The target was a bacterial ankyrin repeat domain-containing protein, or possibly one domain of it. The site lay toward its C-terminal end, across helices and adjoining loops, and the binder was a 115-residue nanobody.

Target sequence: MSAGDWKEFYRAADEGNFELVKLHISRGVNPNYQHPEIQMTALVTAIENGHSEIAVYLLENGARADLESYFHQRTPLQSALKKRDLRVLQALSARGVRPAWWKRLFL

Starting nanobody: QVQLQESGGGLVQAGGSLRLSCAASGSISDLSLMTWYRQAPGKQREWVATMIFGRLTIYASSVEGRFTLSRDNAKNTVYLQMNSLKPEDTAVYYCNLYQNGREYWGQGTQVTVSS

The two are predicted to dock like this:
Amino acid sequence: MSAGDWKEFYRAADEGNFELVKLHISRGVNPNYQHPEIQMTALVTAIENGHSEIAVYLLENGARADLESYFHQRTPLQSALKKRDLRVLQALSARGVRPAWWKRLFL
Amino acid sequence: QVQLQESGGGLVQAGGSLRLSCAASGSISDLSLMTWYRQAPGKQREWVATMIFGRLTIYASSVEGRFTLSRDNAKNTVYLQMNSLKPEDTAVYYCNLYQNGREYWGQGTQVTVSS
Repeated sequence: MSAGDWKEFYRAADEGNFELVKLHISRGVNPNYQHPEIQMTALVTAIENGHSEIAVYLLENGARADLESYFHQRTPLQSALKKRDLRVLQALSARGVRPAWWKRLFL
Repeated sequence: QVQLQESGGGLVQAGGSLRLSCAASGSISDLSLMTWYRQAPGKQREWVATMIFGRLTIYASSVEGRFTLSRDNAKNTVYLQMNSLKPEDTAVYYCNLYQNGREYWGQGTQVTVSS
């Protein structure tokens, strides 16, 4: 797995290239890896750019539902709430992801 | 297992108001999504509004500013306050609960708005 493969994977998630995301996952790219120079997760990136179908696919294929994307300063739940993405919110709810808003008082 | 019961539908003149209720019999998760849908004759079911995790509310653009979700925790009930009703709001309104990976539907309540 080359450094170019990780960049292409993140770009595919960012740009909504679902077929390329699937290809990289099938080739064993770890969806939870945050490359030190990028500091993003594919899952949060997909949510932030409105690619709900890619986000759900990533959750179904090993993306951690609670992993904060350092660049975005957000967990998947925080991004889905910000984007008001019902499809992703349902997928996160089904995986038991709990909001922490009683401690932070934001929505 | 949860059962949902809608109520509050009826006939109202344009410009009028109705309040729909969705009462749940059973445990409601703090991760639940409570959604109102509507379906007019001959049309596809349309999303109206969702209460997310019992706190945040989102609305379809066609109803934003006119419809308001609220809840009564003691009665385990979510309300849809519908103001400034228009004939195009005429539909059967359905309550939906999504929790623990499952969907639950109410039976629907008819709202008819006459000119």

Residues are numbered sequentially along each chain, without an antibody numbering scheme. Nothing was measured experimentally: all structures and binding effects were computational predictions.

In the starting model, the binder's CDR1 placed Asp30 in a salt bridge with target Arg98 and Leu31 beside target Ser93. Its CDR2 covered target Leu77, Leu81, Leu86 and Leu89, while Tyr98 in CDR3 rested on target Gln90. Each step applied one or more swaps to the incumbent, the best design up to that point.

## Step 1: Y98W

With Y98W in CDR3, engagement with the target was predicted to be severely impaired. The binder's Tyr98 had lain against target Gln90, but the tryptophan variant could not be placed reliably. The larger indole may have been too bulky for this helical surface. The starting design remained the incumbent.

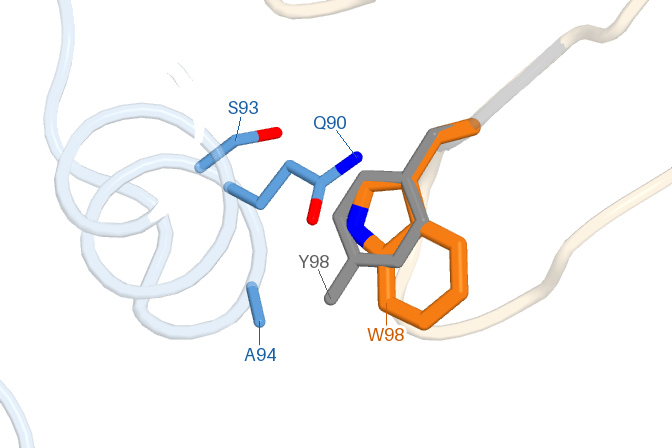
Y98W is laid onto the earlier design's pose near target Gln90, Ser93 and Ala94, with the old side chain gray, the new one orange and target residues blue. Here and below, any dashes link polar atoms that lie close in one sampled model; some don't hold up in repeat predictions, and the text doesn't count them.

## Step 2: I52V, L56Y and Y98F

The variant combining I52V and L56Y in CDR2 with Y98F was predicted to bind far more avidly and became the incumbent. Binder Val52, though smaller than isoleucine, still reached target Leu81 and Leu89. Binder Tyr56 retained the contact with target Leu81 and added a hydrogen bond to target Trp101, while binder Phe98 extended from target Gln90 to Ser93 and Ala94.

Elsewhere, binder Phe53 reached target Ser93, and binder Tyr59 gained a backbone hydrogen bond to target Arg84. The fit appeared closer overall, but this step could not apportion credit among the swaps.

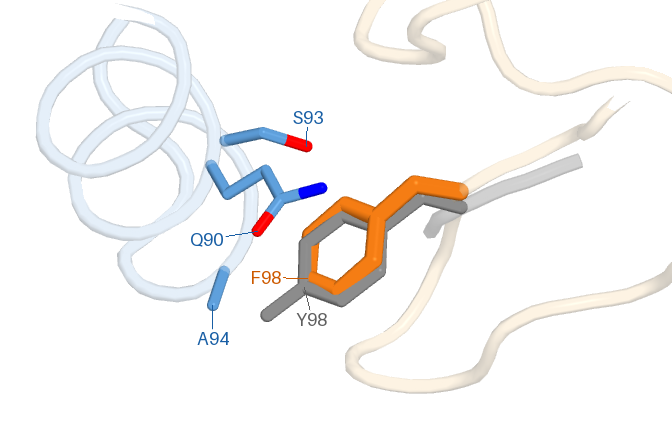
Y98F is shown with target Gln90, Ser93 and Ala94.

## Step 3: F98N

F98N was dropped, with weaker predicted binding. The binder's asparagine still touched target Gln90 but no longer reached Ser93 or Ala94. A short, polar amide probably could not cover the helix as the phenyl ring had.

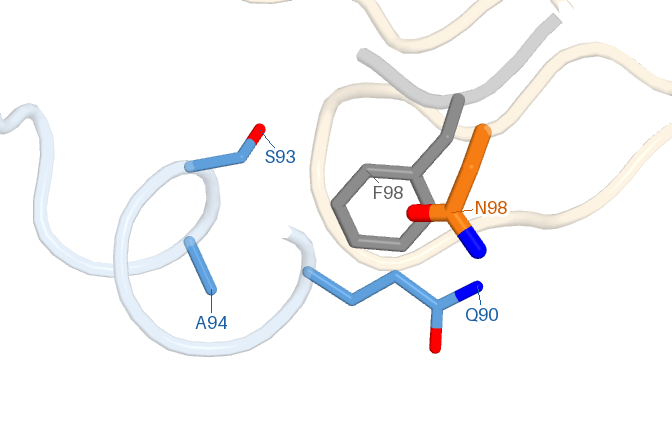
F98N is shown beside target Gln90, Ser93 and Ala94.

## Step 4: I58V

When the binder took on I58V in CDR2, its modelled engagement fell sharply, and the swap was rejected. Binder Ile58 had touched target Leu81 and Arg84, whereas valine, one methylene smaller, reached only Arg84. The distant salt bridge between binder Asp30 and target Arg98 also disappeared. The shorter side chain may have altered how the binder sat, although these contacts only partly explained so large a loss.

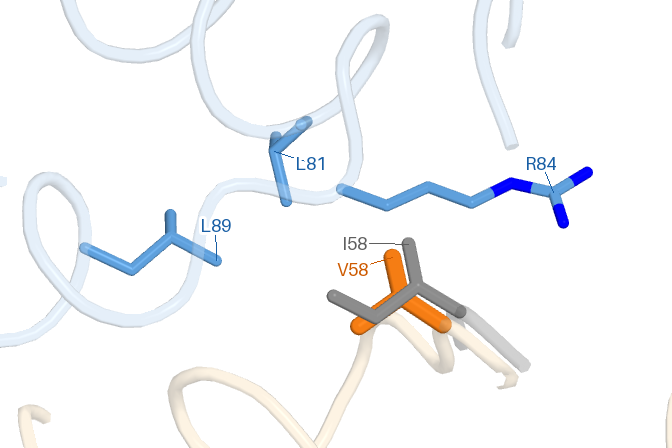
I58V is shown with target Leu81, Arg84 and Leu89.

## Step 5: R55H

The R55H variant was expected to bind about as well as the incumbent, which stayed in place. Binder Arg55, in CDR2, had lain against target Trp101, and histidine made no lasting contact. That interaction evidently contributed little.

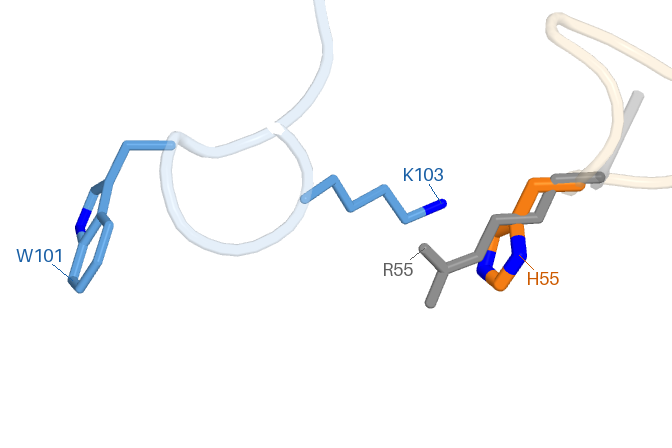
R55H is shown near target Trp101 and Lys103.

## Step 6: F98H

F98H was set aside because it was computed to bind less well. Like asparagine, the binder's histidine held target Gln90 but lost Ser93 and Ala94. Aromatic character alone seemed insufficient, since imidazole is smaller and more polar than a phenyl ring.

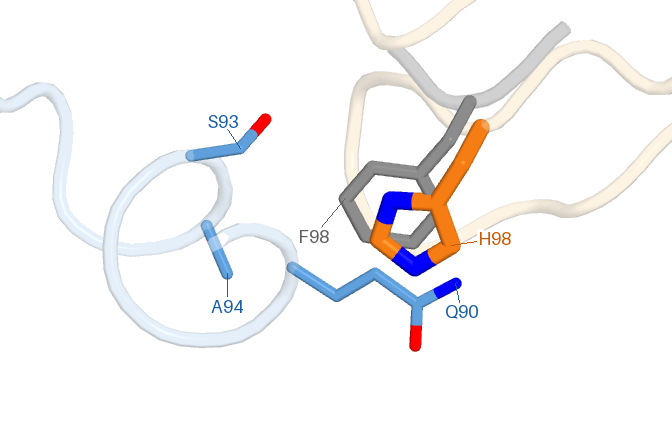
F98H is shown against target Gln90, Ser93 and Ala94.

## Step 7: M34E, F98Y and Q99S

Together, M34E, F98Y and Q99S impaired predicted engagement and were not retained. Binder positions 34 (CDR1) and 99 (CDR3) had no persistent target contact before or after, and binder Tyr98 covered target Gln90 and Ser93 but missed Ala94.

New hydrogen bonds joined binder Ser32 to target Ser93 and binder Tyr37 to target Gln90, and binder Phe53 exchanged target Ser93 for Arg98. However, binder Leu31 lost its backbone hydrogen bond to target Ser93 and its contact with Gly96. Position 34 usually faces a nanobody's core, so a charge there may have disturbed CDR1.

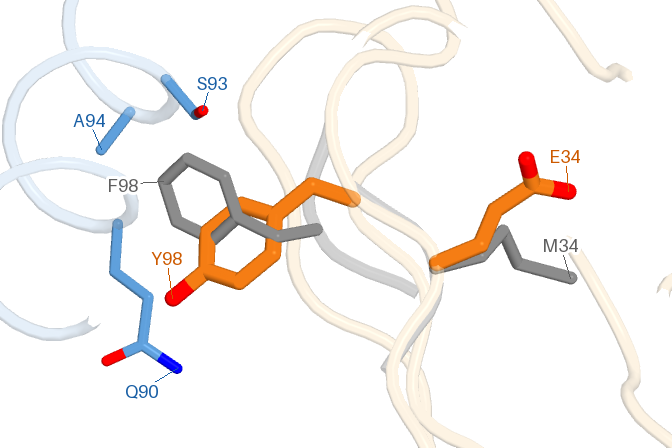
F98Y and M34E are shown with target Gln90, Ser93 and Ala94, with the old binder laid onto the new pose.

## Step 8: F53W, Y59V and F98L

The variant carrying F53W, Y59V and F98L was predicted to bind far less avidly and was discarded. In the incumbent, binder Phe53 had nestled against target Leu77, Ser93 and Pro99, binder Tyr59 had made a backbone hydrogen bond to target Arg84, and binder Phe98 had covered the neighbouring helix face. No dependable binding arrangement emerged with all three aromatic residues replaced. Crowding by tryptophan or poorer coverage by leucine was plausible, but neither was isolated.

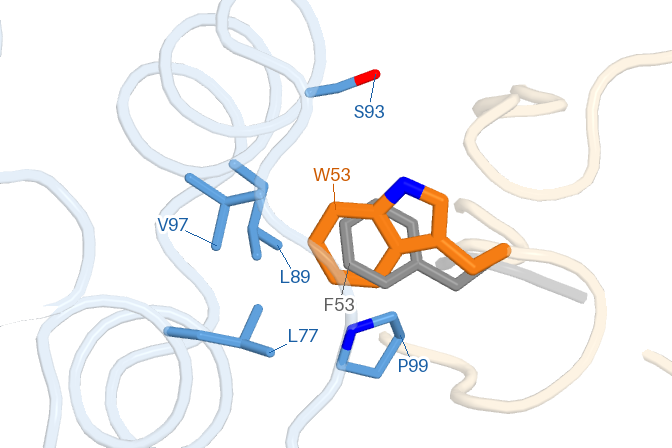
F53W is shown among target Leu77, Leu89, Ser93, Val97 and Pro99.

## Step 9: R55G, Y56I and E103G

The combination of R55G, Y56I and E103G was dropped for poorer modelled binding. Binder Ile56 touched target Leu81 and Pro99 but could not form tyrosine's hydrogen bond to Trp101. The glycines removed binder Arg55's contact with target Trp101 and the faint contact of binder Glu103, in CDR3, with target Gln90. Binder Val52 also lost target Leu89. Looser CDR2 packing, perhaps aggravated by glycine's flexibility, could have been responsible.

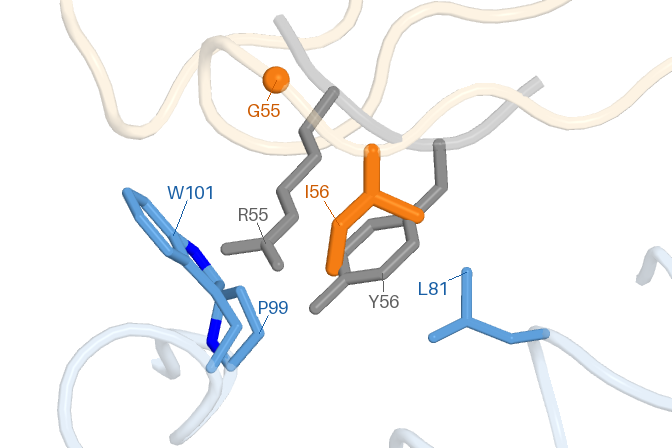
Y56I and R55G are shown with target Leu81, Pro99 and Trp101.

## Step 10: L31K, Y56Q and E103Y

Introducing L31K, Y56Q and E103Y was expected to weaken engagement, so the incumbent stood. Binder Lys31 kept the backbone hydrogen bond to target Ser93 and the contact with Gly96, but placed a positive charge near target Arg98, against which leucine had packed. Binder Gln56 touched target Leu81 and Trp101 without the former hydrogen bond. Binder Tyr103 both packed against and hydrogen-bonded to target Gln90, a gain that may have been outweighed by the repulsion and the lost ring at position 56.

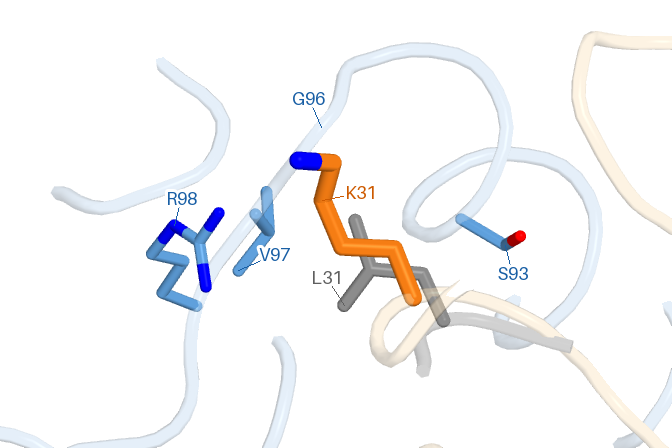
L31K is shown beside target Ser93, Gly96, Val97 and Arg98.

## Step 11: F98Y

The variant with F98Y alone was predicted to bind about as well as the incumbent and did not replace it. The binder's tyrosine covered target Gln90 and Ser93, losing only Ala94, so either six-membered ring appeared adequate. This suggested that the gain in step 2 owed more to the CDR2 swaps, and the loss in step 7 more to M34E, Q99S or both.

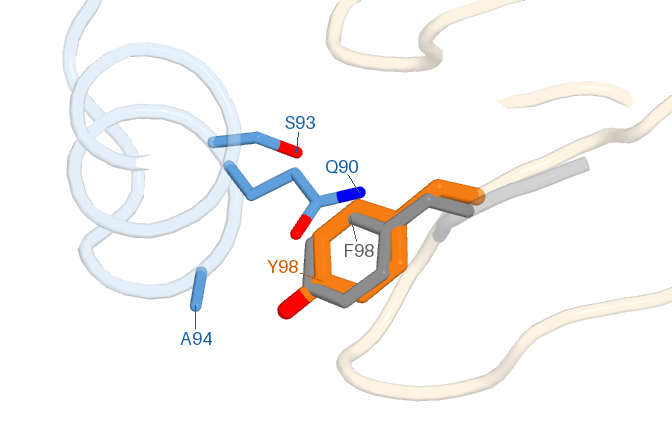
F98Y is shown with target Gln90, Ser93 and Ala94.

## Step 12: F53I, F98S and G101S

The F53I, F98S and G101S variant was dropped, with far weaker predicted binding and no trustworthy placement on the target. Binder Gly101, in CDR3, had made no regular contact. The likelier cause was the loss of both binder phenylalanines, one against target Leu77, Ser93 and Pro99 and the other along target Gln90, Ser93 and Ala94. Neither a branched aliphatic group nor a small hydroxyl offers such a broad, flat face.

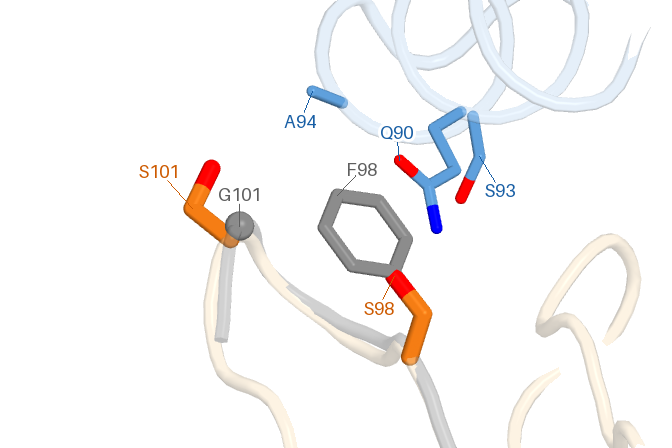
F98S and G101S are laid onto the earlier design's pose near target Gln90, Ser93 and Ala94.

## Step 13: L31I, L33I and T35R

With L31I, L33I and T35R in CDR1, computed engagement was greatly impaired, and the swaps were rejected. Binder Leu31 had lain along target Ser93, Gly96 and Arg98, binder Leu33 had met target Leu89 and Gln90, and binder Thr35 had grazed target Leu86. The variant's position on the target was left uncertain. Isoleucine's branching close to the backbone might have distorted the loop, or arginine might have forced bulk and charge against target Leu86.

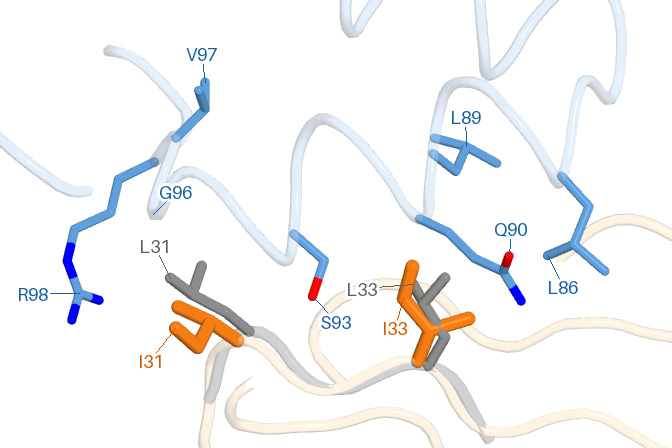
L33I and L31I are laid onto the earlier design's pose near target Leu89, Gln90, Ser93 and Arg98.

## Step 14: L31N

The L31N variant was predicted to bind more avidly and became the incumbent. Binder Asn31 gave up leucine's contact with target Gly96 but kept the backbone hydrogen bond to Ser93 and the packing against Arg98. Its side chain added hydrogen bonds to the backbone of target Ser93 and Val97, and binder Phe53 extended onto target Val97 and Arg98. Where a helix gives way to a loop, backbone groups often lack partners, and the small neutral amide probably satisfied them as leucine could not.

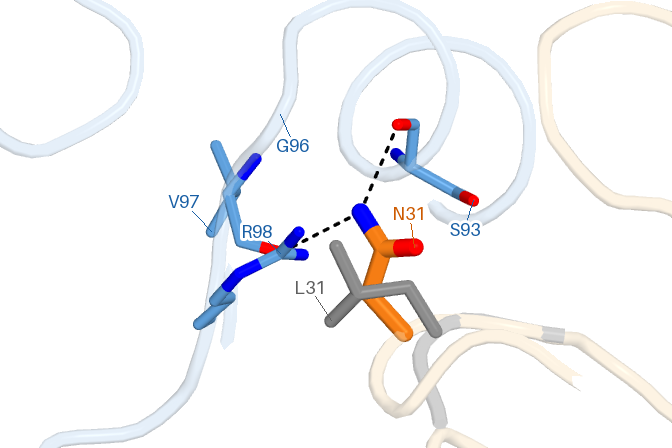
L31N is shown with target Ser93, Gly96, Val97 and Arg98.

## Step 15: V52M, F53M and F98Y

V52M, F53M and F98Y together gave much poorer predicted binding and were dropped. Binder Val52 had fitted against target Leu81 and Leu89, and binder Phe53 had spanned target Leu77, Ser93 and Val97 through Pro99, but the variant yielded no credible complex. Because F98Y had been tolerated earlier, suspicion fell on the methionines. Although hydrophobic, these long, flexible side chains may have matched the surface poorly.

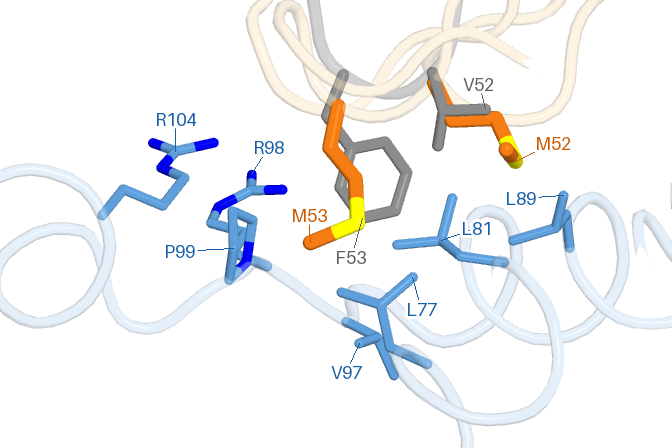
F53M and V52M are laid onto the earlier design's pose near target Leu77, Leu81, Leu89 and Pro99.

## Step 16: D30R, F53N and R55E

When the binder took on D30R, F53N and R55E, its predicted engagement was severely impaired, and the incumbent was retained. The binder shifted on the target. Its Arg30 lost aspartate's salt bridge to target Arg98, and its Asn53 abandoned most of phenylalanine's packing, touching target Ser93 and hydrogen-bonding to the backbone of Gln90. Binder Asn31 lost its hold on target Ser93 and Arg98.

Where binder Arg55 had only brushed target Arg104, Glu55 formed a salt bridge with target Arg98, hydrogen-bonded to Ser93 and touched Trp102. Binder Leu33 also reached target Leu86. These new contacts apparently could not replace the original anchors.

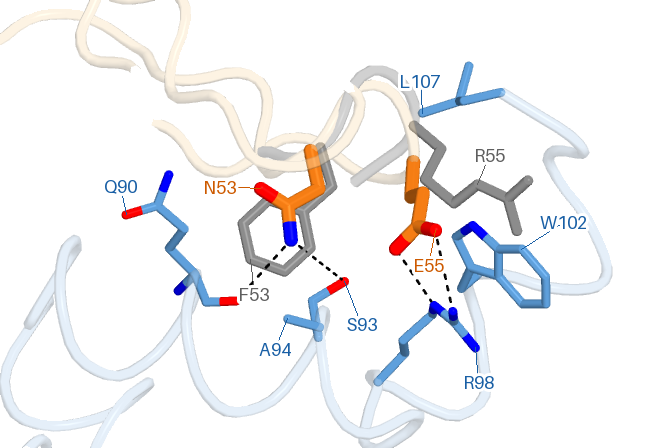
F53N and R55E are shown with target Gln90, Ser93, Arg98 and Trp102, with the old binder laid onto the new pose.

## The final design and its interface

The best design came from step 14 and carried L31N, I52V, L56Y and Y98F. It was predicted to bind far better than the starting nanobody, with a confidently modelled interface.

Final sequence: QVQLQESGGGLVQAGGSLRLSCAASGSISDNSLMTWYRQAPGKQREWVATMVFGRYTIYASSVEGRFTLSRDNAKNTVYLQMNSLKPEDTAVYYCNLFQNGREYWGQGTQVTVSS

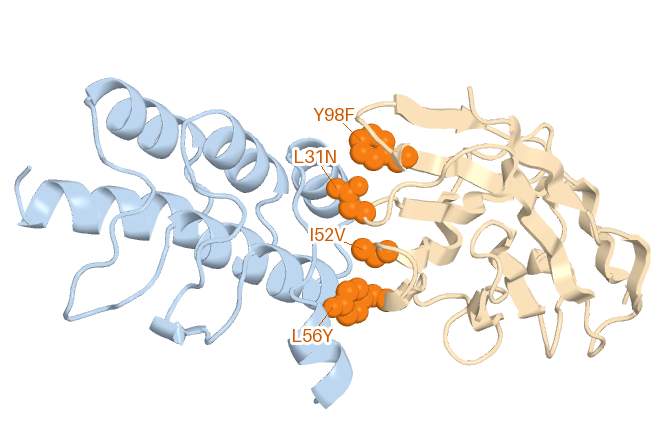
The whole final complex is shown with the target pale blue, the binder pale orange and side chains that differ from the start as orange spheres.

The predictions favored closely fitted, largely nonpolar side chains over the target's leucines. Binder Val52 met target Leu81 and Leu89, binder Phe53 spanned target Leu77 and the loop through Pro99, and binder Leu33 and Thr50 covered target Leu89 and Leu86, respectively. Binder Tyr56 lay on target Leu81 and Pro99, although its earlier hydrogen bond to Trp101 was absent from the final model. Binder position 58 favored isoleucine over valine, and position 98 favored phenylalanine or tyrosine along target Gln90 and Ser93.

At the edges, the models favored polar partners. Binder Asp30 paired with target Arg98, and binder Asn31 hydrogen-bonded to the adjacent target backbone. Target Arg84 was held by packing from binder Trp47 and Ile58, a backbone hydrogen bond from Tyr59 and a salt bridge from framework Glu64. Binder position 55 appeared less demanding, accepting histidine as well as arginine.

The predictions argued against tryptophan, asparagine or histidine at binder position 98 and against shortening binder Ile58. They also discouraged replacing binder Phe53 or bringing positive charge near target Arg98, although those swaps were tested only in combination with others.